Designing a helical minibinder for a bacterial acetyltransferase

The target is a bacterial N-acetyltransferase of the GNAT family. Its binding site spans a helix and neighboring strands, and the 94-residue binder meets it with helices 1, 2 and 4.

Target sequence: MELRQITTGKMDFMDLLLLGDEQEDMVMKYLERGEMAALFDGEDAIALSVVTKEGENLWELKNIAVLPAFQGKGYGKQLVRFWQEKLEGKGILQVGTGETPKTMGFYMACGFQFSHRITDFFVHHYDHPIVEDGILLKDMVYFSYKL

Starting binder: SSSSDESSSDVERNFREYEQISPKMKKIIEKIQKLAGEIFRHPNEDNEEKKEEIRRLFPELEEEMRKEGNPEGVKKAAEEIIDFLRHMFKMILQ

Computed backbone of the complex, before any changes:
Amino acid sequence: MELRQITTGKMDFMDLLLLGDEQEDMVMKYLERGEMAALFDGEDAIALSVVTKEGENLWELKNIAVLPAFQGKGYGKQLVRFWQEKLEGKGILQVGTGETPKTMGFYMACGFQFSHRITDFFVHHYDHPIVEDGILLKDMVYFSYKL
Amino acid sequence: SSSSDESSSDVERNFREYEQISPKMKKIIEKIQKLAGEIFRHPNEDNEEKKEEIRRLFPELEEEMRKEGNPEGVKKAAEEIIDFLRHMFKMILQ
Repeated sequence: MELRQITTGKMDFMDLLLLGDEQEDMVMKYLERGEMAALFDGEDAIALSVVTKEGENLWELKNIAVLPAFQGKGYGKQLVRFWQEKLEGKGILQVGTGETPKTMGFYMACGFQFSHRITDFFVHHYDHPIVEDGILLKDMVYFSYKL
Repeated sequence: SSSSDESSSDVERNFREYEQISPKMKKIIEKIQKLAGEIFRHPNEDNEEKKEEIRRLFPELEEEMRKEGNPEGVKKAAEEIIDFLRHMFKMILQ
């Protein structure tokens, strides 16, 4: 697998981006200003992540996705490690996610800690119910990592 | 997703308050999160020993919380983390 930072043509990765964030207009809120890194198996992107700068010492992981066939192999953690290392010493990396075992387990395994909750985030910002792993998402939970 | 200043301020304050929690309490919190994360990533494995360890750690965490003499803001930050960990553990047991 080869990691590449993607500076142009980020729209070409929309199918993979939609695995990480189901609604295109939500992705479009951050895609242009975001920094994207992707993992390639030859010519094929199999995982990606998008990070934005939210303040002088605050960064946010806006999107992370791994193709289903490549999940459970540590590629998601590899992408998070890339940002943790690249941004070392630059403040806090935060992520907002659905309150499901799989995603919370992933971030806790990456060394993130619970930060705060945004009540009914998925109810207010998406035009349809969001269901992950059989769980209807309502609140967004934020996790943070000291860089 | 929202990039509100309120969210950024909450993260920075919570992190500073977490840093003031006693080292012993932080170690217990981190151990619970690590064990829970391992359970979540391996749901089809035998996780009973990890669940039992988490069960034993909660009373230790509550005891350390009772000893906490820190400012009210630090106590509230610790309480929010503990409440989150309890909710998370309920998800594990279902």

All structures and binding changes here are computed, not measured in the lab. Substitutions are always in the binder, and each candidate is built on and compared with the working design, the best so far.

1. Is Q33M/F40L, in helix 2, going to bind the target worse? Yes, worse, by prediction. Met33 keeps Gln33's contact with the target's Met108 and adds Gln113. However, Phe40 covers the target's Pro101, Met104, Gly105 and Met108, while Leu40 misses both methionines. Reduced nonpolar packing is a plausible cause, though neither substitution is tested alone.

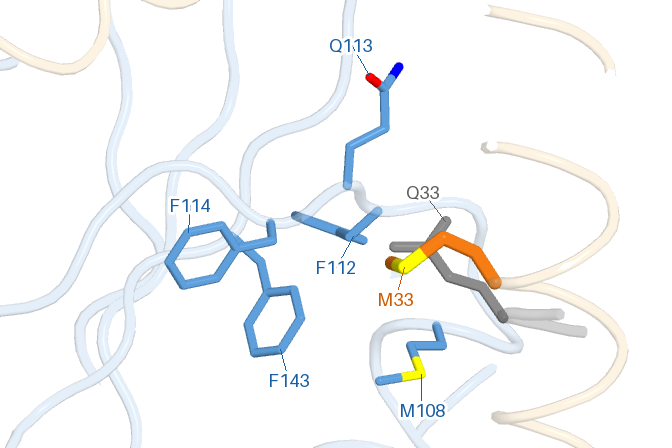
Q33M near the target's Met108 and Gln113, with the old side chain gray, the new one orange and target residues blue. Dashes in these pictures mark polar contacts in a single prediction; only those that persist from model to model count as bonds in the text.

2. Is I81T, in helix 4, a gain, a loss or neutral for binding? A predicted gain, and it becomes the working design. Ile81 has no steady target contact, and the smaller, polar Thr81 only grazes Phe114. The target's Met108 trades contacts with the binder's Gln33 and Phe40 for one with Phe84. These small changes do not clearly explain the benefit.

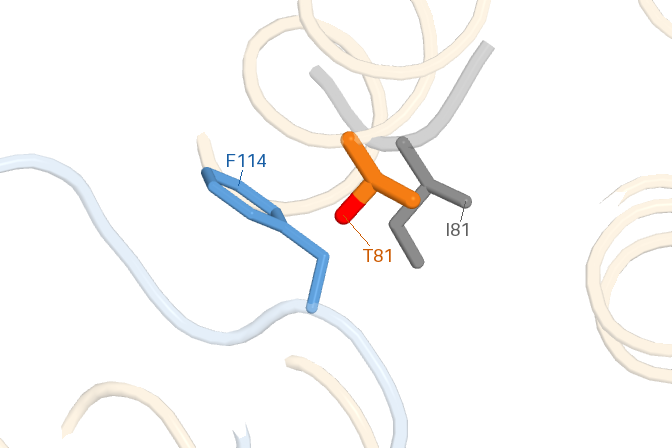
I81T beside the target's Phe114.

3. How does S4D/F40D, in helices 1 and 2, affect affinity? Predicted affinity falls sharply. Ser4 only brushes the target's Glu54, whereas Phe40 rests on Pro101, Met104 and Gly105. No reliable bound arrangement emerges, so the new contacts are unknown. Burying a carboxylate on that nonpolar patch would be costly, although Asp4 may also contribute.

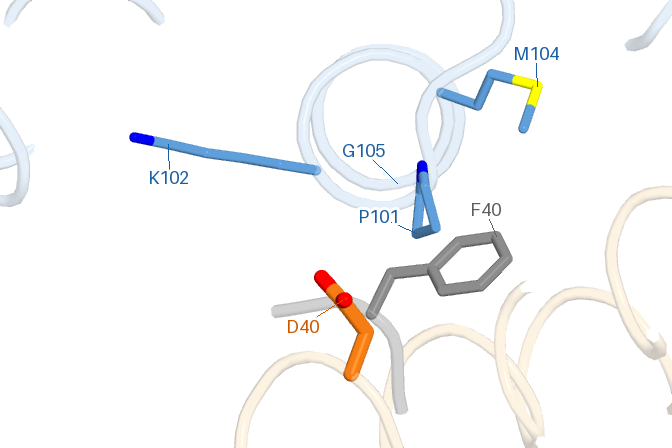
F40D with the target's Pro101, Met104 and Gly105.

4. Is F84Y, in helix 4, expected to enhance or reduce affinity? It is expected to reduce it greatly. Tyr84 retains Phe84's contacts with the target's Met104, Met108, Phe114 and Phe143, but the binder's Phe40 loses Met104, and His87 loses its hydrogen bond to Glu99. The added hydroxyl probably fits poorly in this hydrophobic pocket.

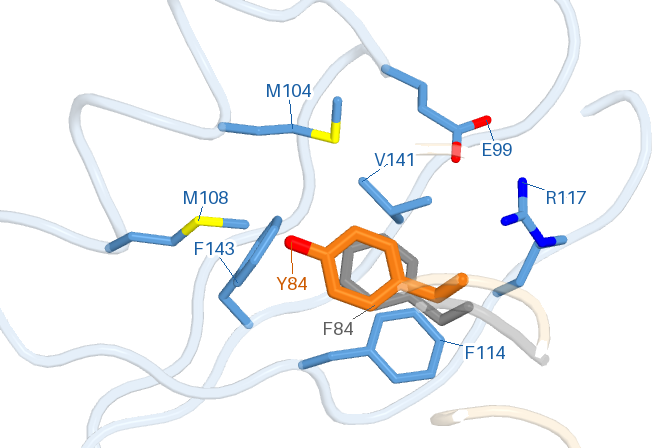
F84Y among the target's Met104, Phe114 and Phe143.

5. If the working design acquires F84N, which way would binding move? Far downward, the prediction says. Of Phe84's pocket partners, Asn84 keeps only Phe114, and it hydrogen-bonds to the target's Arg117. The binder shifts, bringing its Met88 onto Met104 and Phe114. A small amide apparently cannot replace the buried ring.

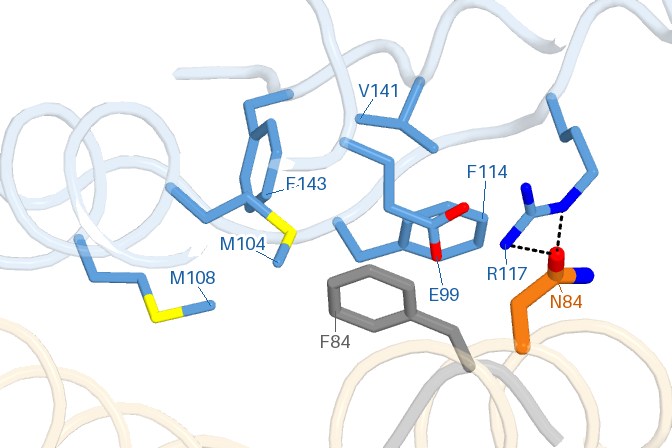
F84N with the target's Met104, Phe114 and Arg117.

6. Will F15R/F40Y, in helices 1 and 2, bind worse? Yes, it is predicted to. Phe15 lies against the target's Ile92 and Lys146; Arg15 keeps Ile92 and hydrogen-bonds to Ser144. Tyr40 holds only Gly105, giving up Pro101 and Met104, and the binder moves. Both substitutions add polarity at packing positions, so either could be responsible.

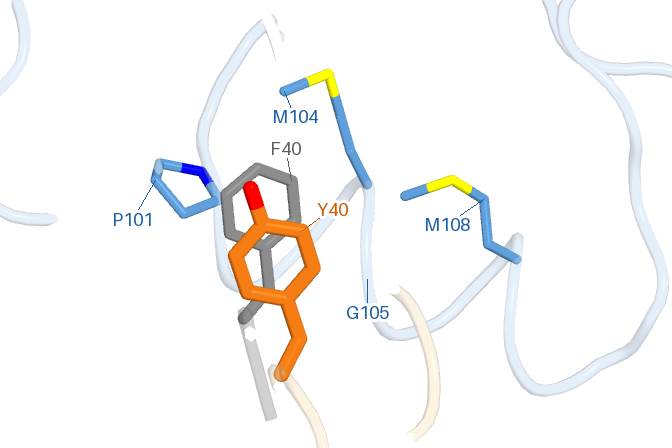
F40Y near the target's Pro101, Met104 and Gly105.

7. Does Q33L/E80D, in helices 2 and 4, count as gain, loss or neutral? A large predicted loss. Gln33 contacts the target's Gln113 and hydrogen-bonds to the Phe114 backbone, whereas Leu33 packs against Met108. Asp80, like Glu80, hardly reaches Phe114. The binder repositions, and its Arg41 leaves Gly105 and Ala109. The displacement may matter, but cannot be assigned to either substitution.

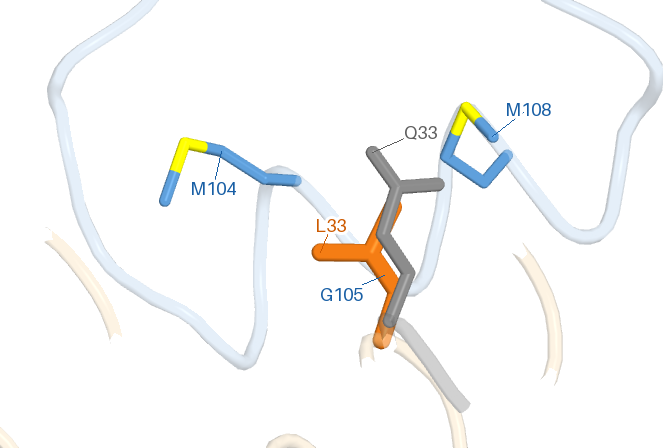
Q33L near the target's Met104, Gly105 and Met108.

8. What does F40D/F84L do to affinity? Computed affinity drops steeply. The binder loses both the ring on the target's helix and the ring in the pocket beside Phe114, and no trustworthy complex is obtained. Adding charge at one nonpolar site while shrinking the side chain at the other probably leaves too little to anchor it.

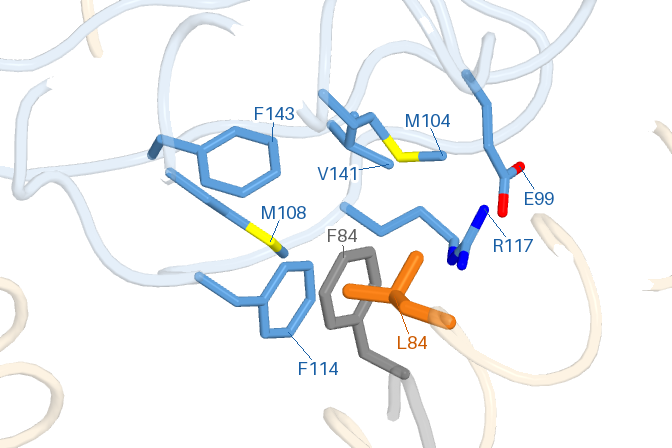
F84L with the target's Met104, Phe114 and Phe143.

9. Should G37R, in helix 2, be affinity-enhancing or affinity-reducing? It is expected to be strongly reducing. Gly37 just skims the target's Gly105 and Met108. Arg37 packs against Met108, but the binder shifts, its Phe40 leaves Pro101, and Gln33 loses its bond to the Phe114 backbone. The helices probably approach too closely here to admit a long side chain.

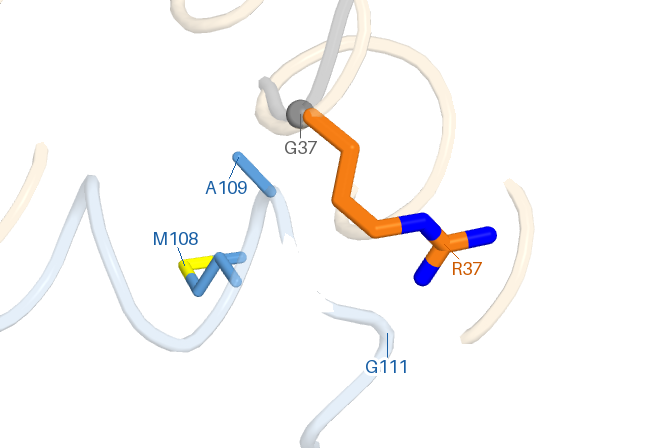
G37R beside the target's Met108 and Ala109.

10. Supposing the working design takes on N14R/H87R, in helices 1 and 4, where would binding go? Upward, by prediction, and both substitutions are kept. Arg14 packs against the target's His116, which Asn14 scarcely reaches. Arg87 exchanges His87's hydrogen bond to Glu99 for packing against Arg117, despite their like charges. The binder's Gln33 and Phe40 regain Met108, while Phe84 loses it. Longer side chains may help by covering more surface, but their separate contributions are unknown.

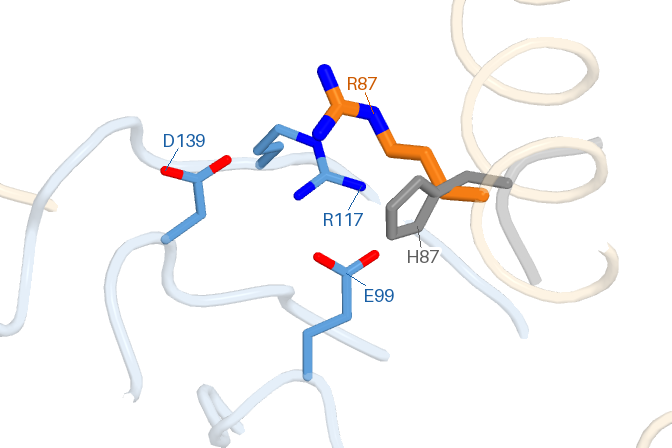
H87R with the target's Glu99, Arg117 and Asp139.

11. Is V11T, in helix 1, going to bind worse? No, it is predicted to bind better, and becomes the working design. Val11 packs against the target's Leu58. The similarly shaped Thr11 keeps that contact and also packs against and hydrogen-bonds to Gln94. The binder's Asp10 and Glu12 gain His116 and Leu58, respectively. The hydroxyl likely helps because it finds a polar partner without sacrificing packing.

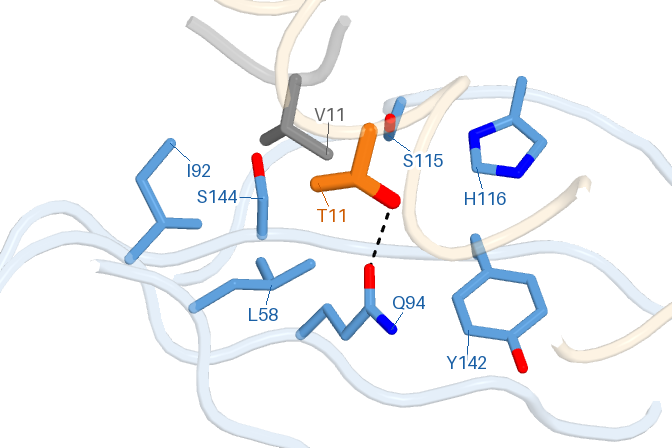
V11T beside the target's Leu58 and Gln94.

12. Is Y18F/F40Y best labeled gain, loss or neutral? A loss in predicted binding. In helix 1, Phe18 meets the target's Gln113 just as Tyr18 does. Tyr40 keeps Pro101 and Gly105 but loses both methionines, and the binder's Arg41 loses its hydrogen bond to the Gly105 backbone. Arg87 gains a salt bridge to the target's Glu99. The contacts point toward position 40, without isolating it.

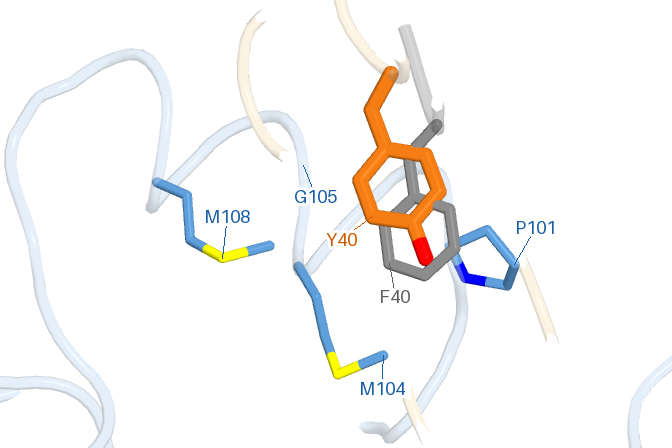
F40Y with the target's Pro101, Met104, Gly105 and Met108.

13. What effect does Q33S have on affinity? None discernible in the prediction, and the working design stays. Gln33 packs against the target's Met108 and Gln113 and hydrogen-bonds to the backbone at Phe112 and Phe114. The shorter Ser33 merely grazes Met108. Those bonds seem dispensable, perhaps because they only replace bonds to water.

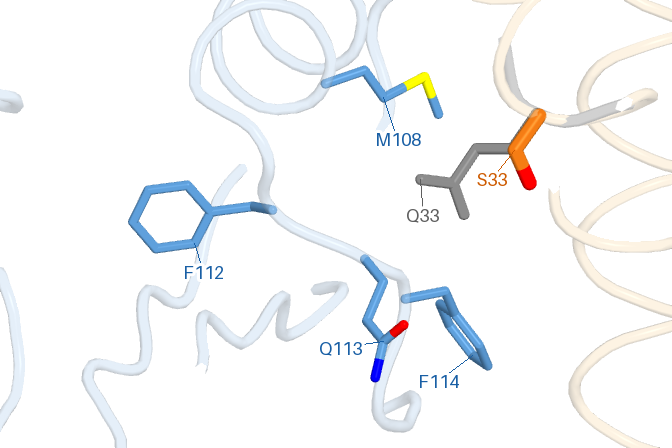
Q33S near the target's Met108, Phe112 and Phe114.

14. Is F40Y alone expected to raise or lower affinity? It is expected to lower it. Tyr40 keeps the target's Pro101, Gly105 and Met108 but loses Met104. The binder's Gln33 and Arg41 also lose hydrogen bonds to the Phe112 and Gly105 backbones. The hydroxyl alone seems enough to unsettle the ring on this nonpolar surface.

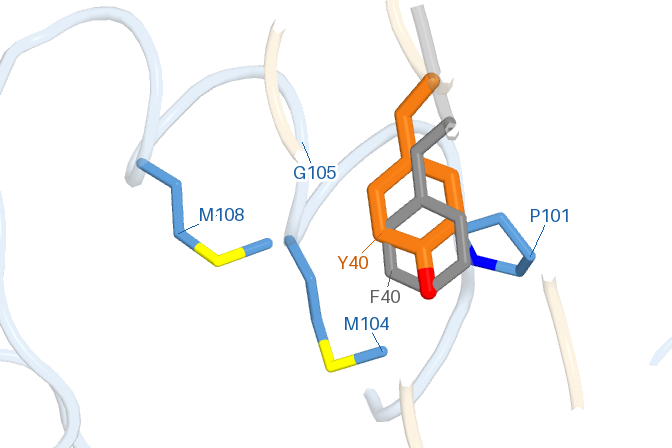
F40Y against the target's Met104, Gly105 and Met108.

15. If the working design gains Q33S/F40Y, which direction would binding take? Downward, as modelled. Ser33 again gives up Gln33's backbone bonds, and Tyr40 now keeps the target's Met104 but loses Met108. Given the two single substitutions, tyrosine is the likely cause; in no candidate does it match phenylalanine's coverage.

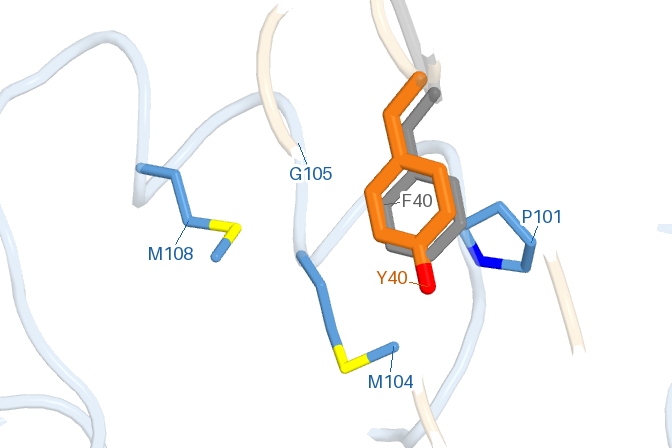
F40Y beside the target's Pro101, Met104 and Met108.

16. Will F40H bind the target worse? Yes, the prediction is worse. His40 keeps the target's Gly105 but exchanges Pro101 and both methionines for Lys102 and Phe106. The binder's Arg41 also leaves Gly105 and approaches the like-charged Lys77. A smaller, polar ring appears to suit this patch less well.

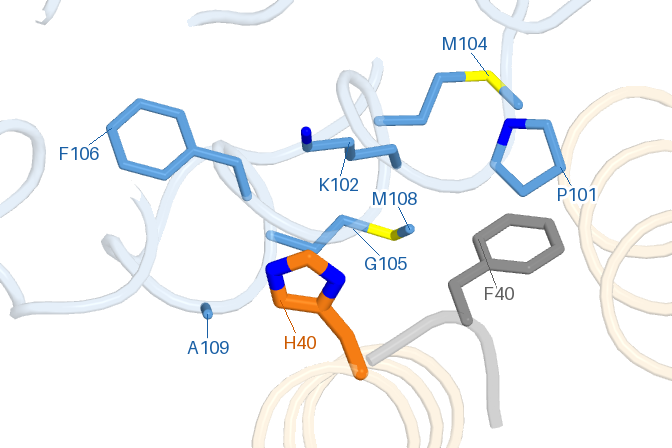
F40H with the target's Lys102, Gly105 and Phe106.

17. Is F84I a gain, a loss or neutral? A large loss in computed binding. Ile84 keeps the target's Met104 and Phe114 but misses Val141 and Phe143, and the binder's Phe40 loses both methionines. Hydrophobicity alone seems insufficient: the short, branched side chain lacks the ring's reach and flat shape.

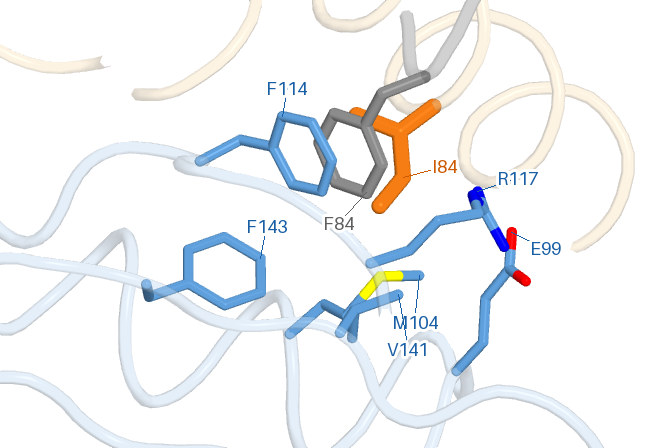
F84I among the target's Met104, Phe114, Val141 and Phe143.

The best design is candidate 11, carrying V11T/N14R/I81T/H87R. It is predicted to bind far better than the starting binder, with a confidently modelled interface.

Final binder: SSSSDESSSDTERRFREYEQISPKMKKIIEKIQKLAGEIFRHPNEDNEEKKEEIRRLFPELEEEMRKEGNPEGVKKAAEETIDFLRRMFKMILQ

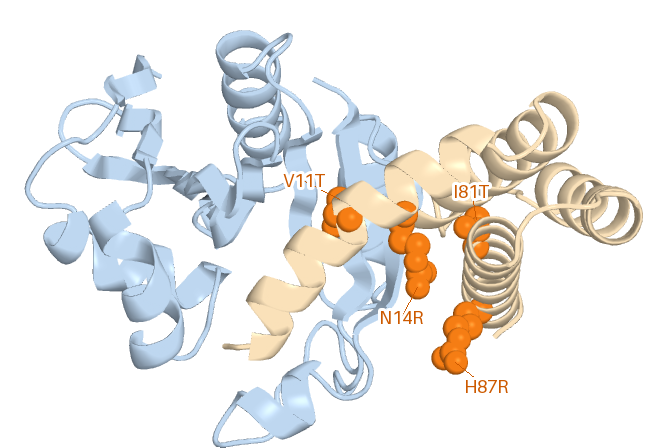
The final complex, with the target pale blue, the binder pale orange and the substituted side chains as orange spheres.

The predictions favor two phenylalanine anchors on the binder. Phe84 fills the pocket of the target's Met104, Phe114, Val141 and Phe143, while Phe40 covers Pro101, Met104, Gly105 and Met108. The binder's Met88 and Met91 extend this packing, Phe15 meets Ile92 and Lys146, and Arg41 bonds to the Gly105 backbone.

Around this core, they favor threonine at binder position 11, where it pairs with the target's Gln94, threonine at 81, and arginines at 14 and 87, tested only together. Position 33 tolerates serine. They disfavor bulk at 37, as judged from arginine, and smaller, charged or hydroxyl-bearing replacements for either anchor.